# Fitting a helical minibinder to a YdeI/OmpD-associated protein

How does a binder grip a surface where exposed hydrocarbon lies right beside charged groups? Covering isoleucine or leucine is generally favorable, but covering an arginine can be costly unless something replaces the water around it. The YdeI/OmpD-associated family protein from Macrococcus bohemicus poses this problem to a 91-residue minibinder.

Target sequence, possibly one domain of the protein: MKIHFYIKEAIRIEKSGVKSPKKEHGPLEIPLELEEAFKENERLREAFYKLTPGRQRAYAIEISKAKRSETKRNRIEKYTEKIYQGKGLLER

Starting binder: SNDDDRYSDEDIDLIIRDYLDDIEKFIKAVREGKLSESELRAILRELRYYVRMSRHILRNNPNMDPGLRREVESVIRVLRRRIREVERRLQ

Co-folded model of the target and the binder:
Amino acid sequence: MKIHFYIKEAIRIEKSGVKSPKKEHGPLEIPLELEEAFKENERLREAFYKLTPGRQRAYAIEISKAKRSETKRNRIEKYTEKIYQGKGLLER
Amino acid sequence: SNDDDRYSDEDIDLIIRDYLDDIEKFIKAVREGKLSESELRAILRELRYYVRMSRHILRNNPNMDPGLRREVESVIRVLRRRIREVERRLQ
């Protein structure tokens, strides 16, 4: 837990560095079904946002590749335990 | 194996940009010399994961733009150098 805090803090300090950083919400778009899952499962939301940005993006992309909402929700369920564990898409 | 393993060139570009941003931040912190062993190991875990994901992208996207492929390969080389740098600090 402390390890993730220190790494997150180092990332945050760099983002707020020399210039007033424009917050780039920007490249990561959360699919609607994942937002819905976050509303119903706060633990999932908290665990997801503790991941590094690259891990967040990989999950968001993988979920968004499905065309149907039901398939997206199945993928979210499939990945929930990994996300709880702080794992990226390809970790076991 | 399936559509789950394929990414568009646009998505690949976004992923490797995130990795380059993280590499810069992690290595800046490593070089400042204030990190504990556990923090260095956490950074090492992340960099090793980025290598794994980048190799996965190369394996499963044979038709990506050749220029983008070269960028991904370059990112892997940068990651491997930075991993060795962190490993040396842990010895």

All structures and binding effects here are computed, not measured.

Residues belong to the binder unless labelled as the target's. At the start, helix 1 lies along target R57 and I61, while helix 2 runs from target I3 and I7 to the loop holding target L90. Each design is built on and compared with the baseline, the best design so far.

## 1. D18->A and R52->L

With D18->A and R52->L, predicted affinity is essentially unchanged. Alanine in helix 1 gives up a salt bridge to target R57, while leucine in helix 2 settles against target L90, which the arginine only grazed. Loss and gain may cancel, though the binder also shifts. Neither edit is kept.

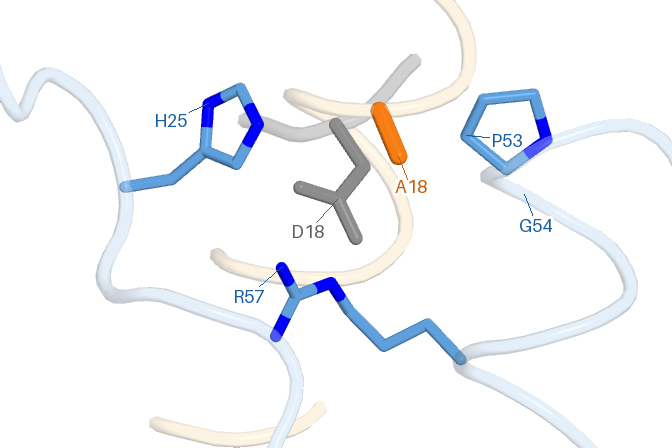
D18->A near target H25, P53, G54 and R57, with the old side chain gray, the new one orange and target residues blue. Throughout, dashed lines are the polar contacts of just the one model drawn; the text follows the consensus of the predictions, so the two can differ.

## 2. R45->N and Y49->K

Combining R45->N and Y49->K in helix 2 gives a poorer predicted binder. R45 pairs with target E91, and Y49 rests against target R55, G88, L90 and E91 while hydrogen bonding to the target L89 backbone. The variant cannot be placed reliably, and either loss could be responsible.

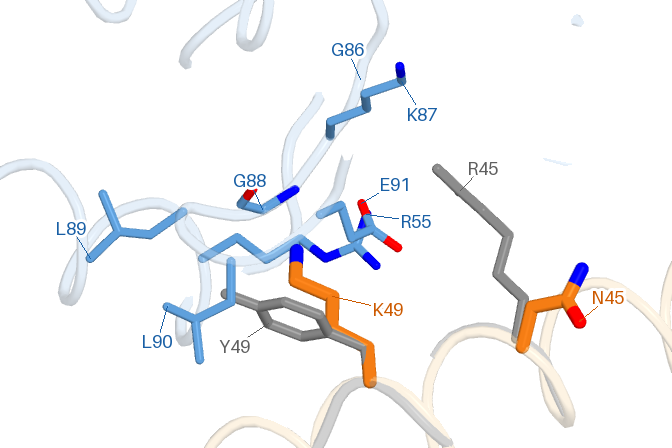
Y49->K and R45->N laid onto the earlier pose, beside target R55 and G86 through E91.

## 3. E39->I and Y49->F

Predicted affinity falls with E39->I and Y49->F, both in helix 2. E39 only brushes target I3, Y6 and I7. Phenylalanine keeps the ring at 49 but lacks the hydroxyl, the likely donor to the target L89 backbone. That bond may matter, but the pose is uncertain and neither edit is isolated.

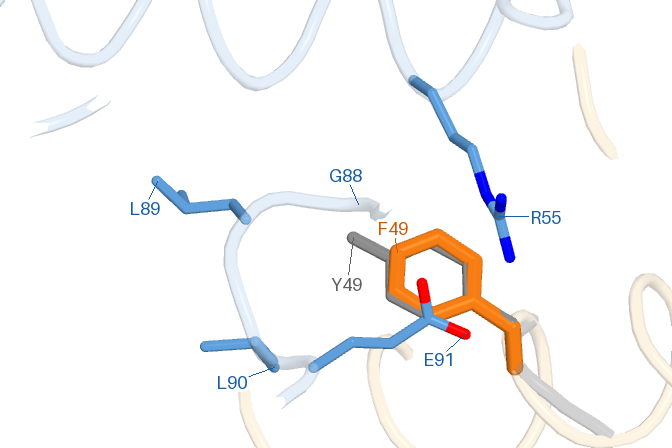
Y49->F laid onto the earlier pose, beside target R55 and G88 through E91.

## 4. D4->L and I43->F

The design with D4->L and I43->F is predicted to bind more weakly. Leucine in the N-terminal loop cannot replace D4's salt bridge to target R75, and a ring might crowd the spot where helix 2's I43 meets target I7. Without a dependable pose, both explanations are tentative.

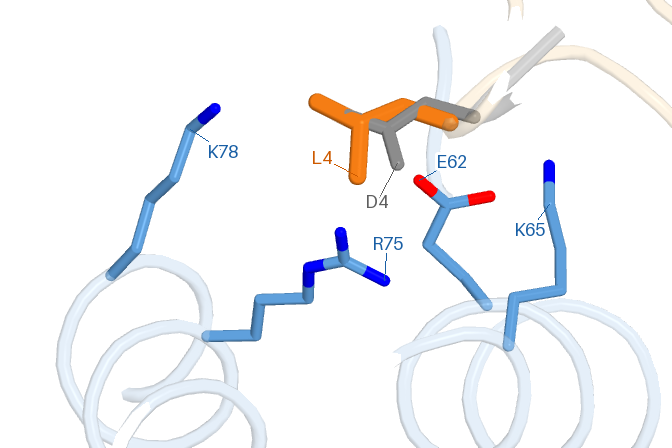
D4->L with target E62, K65, R75 and K78.

## 5. K25->R

K25->R leaves predicted affinity about level. In helix 1, lysine leans on target E14 but sits near the like charge of target K15. Arginine finds no lasting partner, perhaps shedding a useful contact and a repulsion together. The starting design remains the baseline.

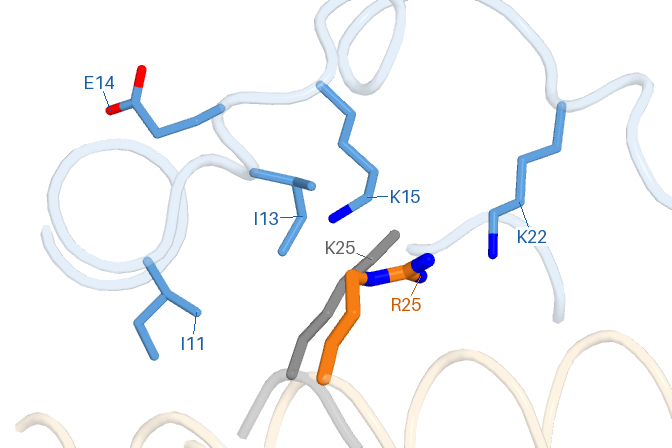
K25->R with target I11, I13, E14, K15 and K22.

## 6. M53->F

M53->F yields a better predicted binder. Methionine in helix 2 touches only target L90, whereas phenylalanine, in a shifted pose, also reaches target A58 and L89. The broad, rigid ring probably covers this nonpolar patch more fully. This design becomes the baseline.

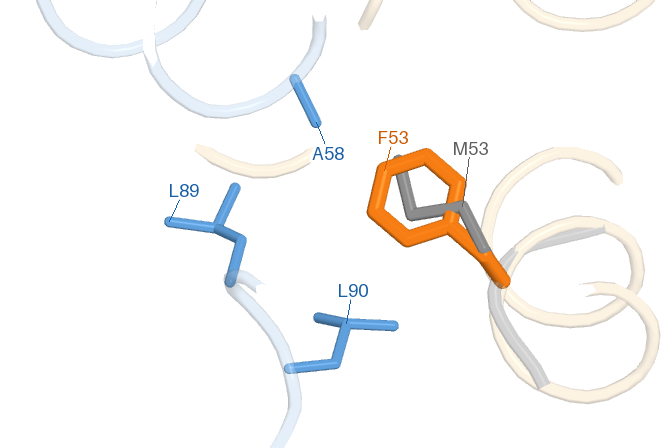
M53->F with target A58, L89 and L90, the old binder laid onto the new pose.

## 7. K25->R and S38->G

K25->R with S38->G makes little difference to predicted affinity. Position 25 goes from skimming target K22 to skimming target E14 and P53. Position 38, in helix 2, has no stable contact before or after. Neither edit is carried forward.

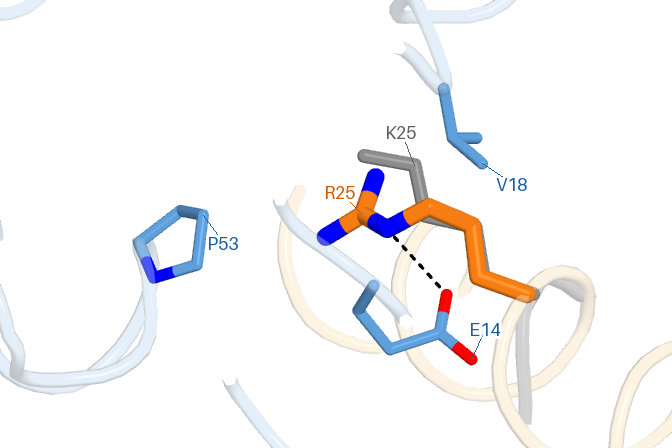
K25->R with target E14, V18 and P53, the old binder laid onto the new pose.

## 8. I16->W and L68->G

Predicted affinity falls sharply with I16->W and L68->G. Neither original residue, in helix 1 and helix 3 respectively, holds the target, yet the variant has no trustworthy pose. A bulky tryptophan or a helix-weakening glycine may disturb the binder's own fold.

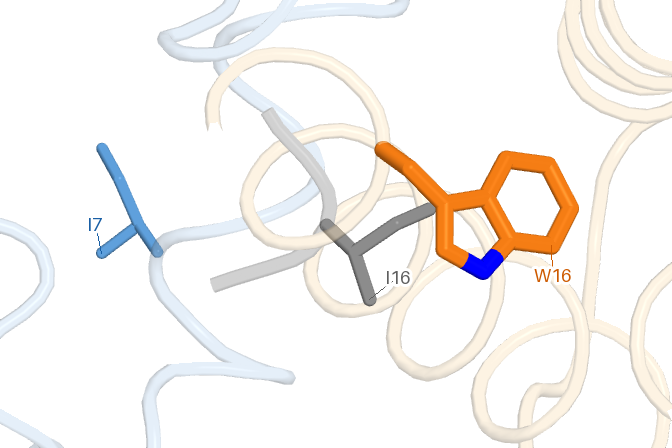
I16->W with target I7.

## 9. D3->L and L68->M

D3->L plus L68->M makes a poorer predicted binder. In the N-terminal loop, L3 gains a backbone hydrogen bond to target K65, which D3 scarcely reached, and position 68 still has no steady partner. The binder shifts and E46 loses its packing against target R55, a possible cost that cannot be assigned to either edit.

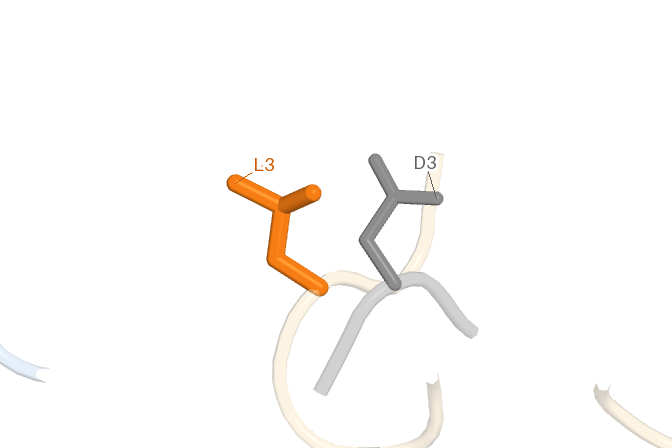
D3->L, the old binder laid onto the new pose, with no target residue near enough to draw.

## 10. D11->N and K25->R

With D11->N and K25->R in helix 1, the design is predicted to bind much more tightly. N11 rests on target I61 as D11 did, and a neutral amide is plausibly easier to hold against hydrocarbon. R25 hydrogen bonds to target Y6 in a shifted pose. K25->R brought no gain earlier, but D11->N is untested alone, so the pair shares the credit. Both enter the baseline.

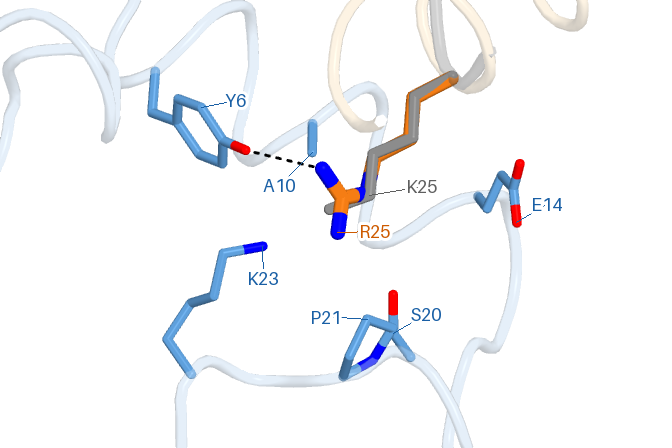
K25->R with target Y6, A10, E14, S20, P21 and K23, the old binder laid onto the new pose.

## 11. D18->A

D18->A alone gives a much poorer predicted binder. Aspartate lies against target P53 and G54 and pairs with target R57, while alanine makes only glancing contacts. L14 and I15 also slip off target R57, suggesting that D18 now helps position helix 1.

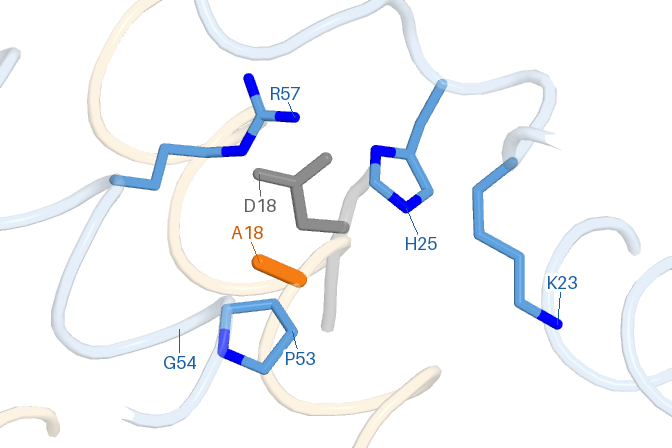
D18->A with target K23, H25, P53, G54 and R57.

## 12. D18->E

Predicted affinity falls steeply with D18->E. Glutamate keeps the salt bridge to target R57 and adds a hydrogen bond to target H25, but L14 and I15 again lose target R57. Charge is apparently not enough: the extra methylene may displace the helix.

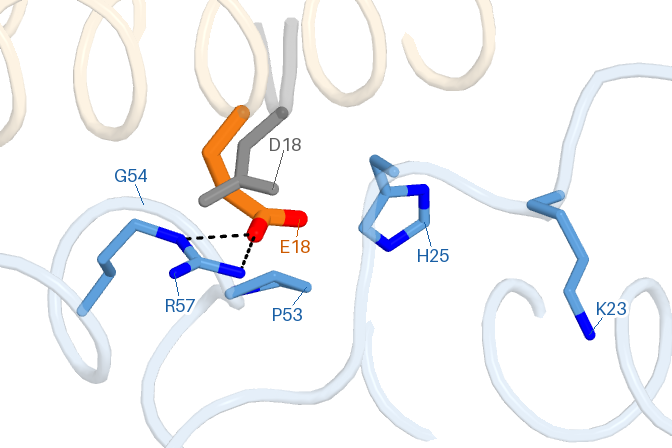
D18->E with target K23, H25, P53, G54 and R57.

## 13. I15->L and E71->K

Predicted affinity rises with I15->L and E71->K. Leucine in helix 1 retains target R57 and I61 and adds target A58, while D4 loses its salt bridge to target R75. Position 71, in helix 3, has no steady target contact. Leucine's different branching is a plausible explanation, though not isolated. Both edits join the baseline.

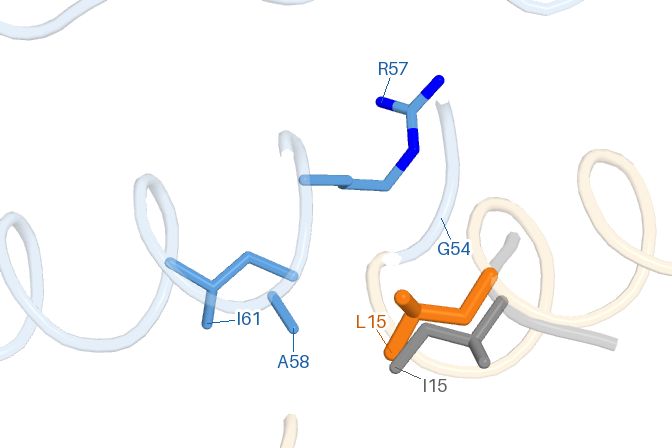
I15->L with target G54, R57, A58 and I61.

## 14. F26->L and R45->K

The F26->L and R45->K design is predicted to bind more weakly. In helix 1, leucine only brushes target I7, which the ring covered. In helix 2, lysine fails to keep the salt bridge to target E91. Both replacements may lack the reach.

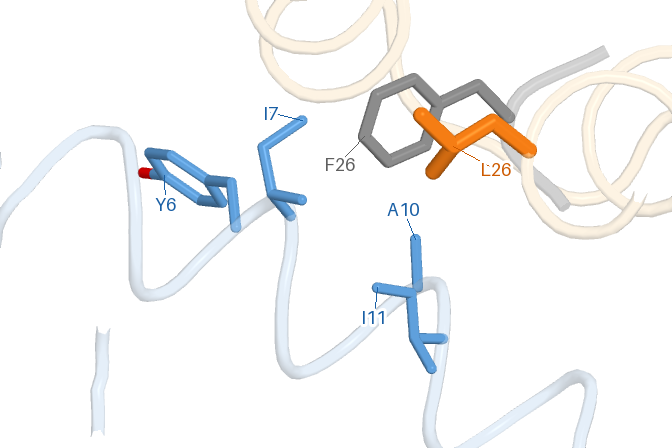
F26->L with target Y6, I7, A10 and I11.

## 15. D18->A

On this baseline, D18->A makes predicted affinity fall a long way. Alanine touches target R57 but cannot pair with its charge, and L14 and L15 lose their hold on it. New hydrogen bonds from Y7 to target E62 and D22 to target G54 apparently do not compensate.

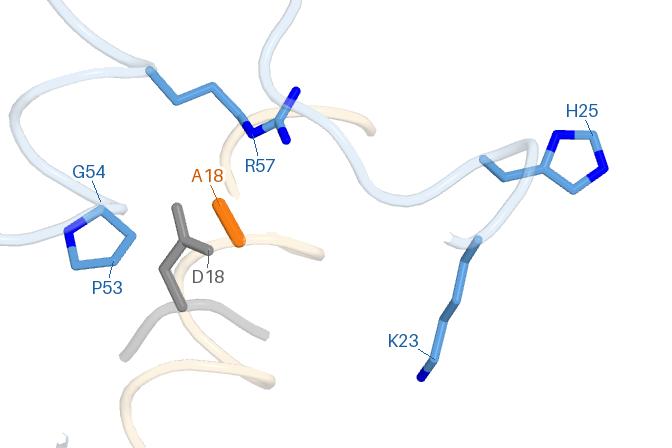
D18->A with target K23, H25, P53, G54 and R57.

## 16. R17->E and E39->Y

R17->E with E39->Y is a poorer predicted binder. Position 17 in helix 1, previously unengaged, now brings negative charge near target E9. Tyrosine at 39 loses the glutamate's hydrogen bond and packing with target H4. Either could account for the decline.

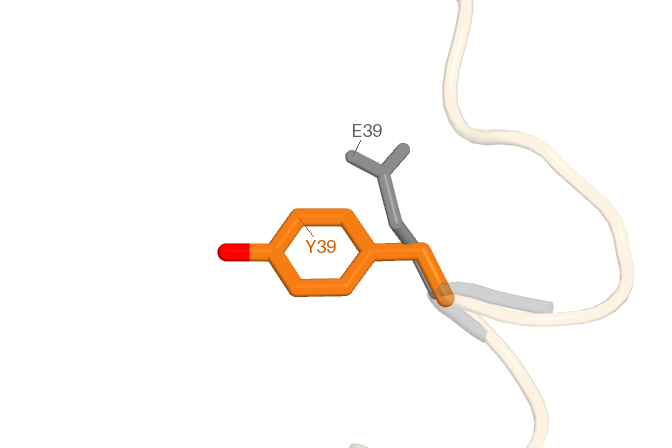
E39->Y, the old binder laid onto the new pose, with no target residue near enough to draw.

## 17. D18->A and Y19->F

Pairing D18->A with Y19->F in helix 1 lowers predicted affinity. The salt bridge to target R57 disappears, as does L14's contact there. F19 settles onto target G54, which tyrosine only skimmed, possibly making the loss milder than with D18->A alone.

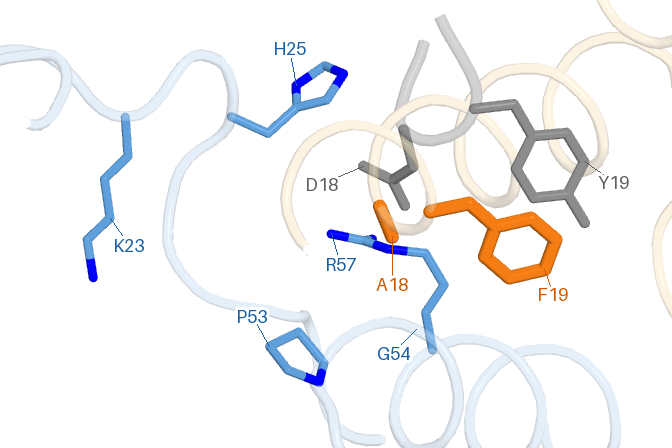
D18->A and Y19->F with target K23, H25, P53, G54 and R57.

## 18. Y19->F and E32->A

With Y19->F and E32->A in helix 1, the binder is predicted to bind more weakly. Either ring at 19 just grazes target G54, and position 32 has no stable partner before or after. The contacts do not explain this result.

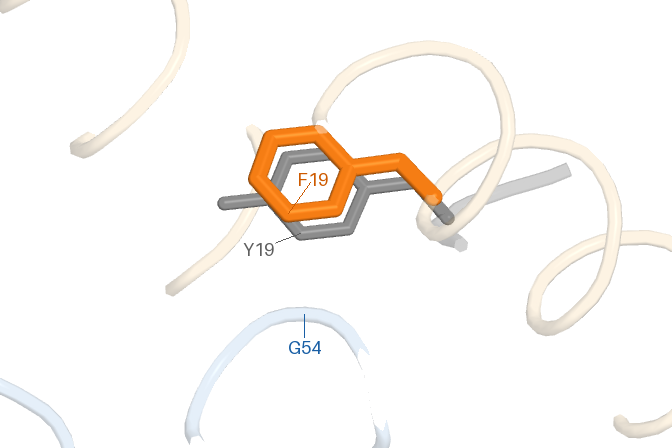
Y19->F with target G54.

## What this target wants

Design 13 is the best overall. It carries D11->N, I15->L, K25->R, M53->F and E71->K, and is a far better predicted binder than the start, with a confidently modelled interface.

Final binder: SNDDDRYSDENIDLLIRDYLDDIERFIKAVREGKLSESELRAILRELRYYVRFSRHILRNNPNMDPGLRRKVESVIRVLRRRIREVERRLQ

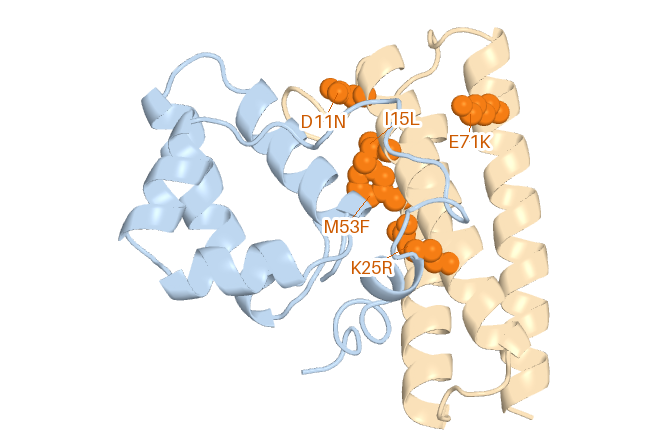
The whole final complex, with the target pale blue, the binder pale orange and side chains that differ from the start as orange spheres.

The predictions favor nonpolar cover beside precisely placed polar groups. Along helix 1, that means N11 against target I61, leucines at 14 and 15 along target R57, and F26 on target I7. Position 18 prefers a short acid paired with target R57. R25 is favored in company with N11, although it ends up against target I11 rather than Y6.

In helix 2, the predictions favor an aromatic ring at 53 over target A58, L89 and L90, with Y49 hydrogen bonding to the backbone of that loop. E39, R45 and E46 supply polar partners for target H4, E91 and R55, respectively.

They argue against removing or lengthening the acid at 18 once the surrounding interface is tuned. More tentatively, since these edits came in pairs, they disfavor replacing Y49, shrinking F26, placing an acid near target E9, and putting tryptophan at 16 or glycine at 68.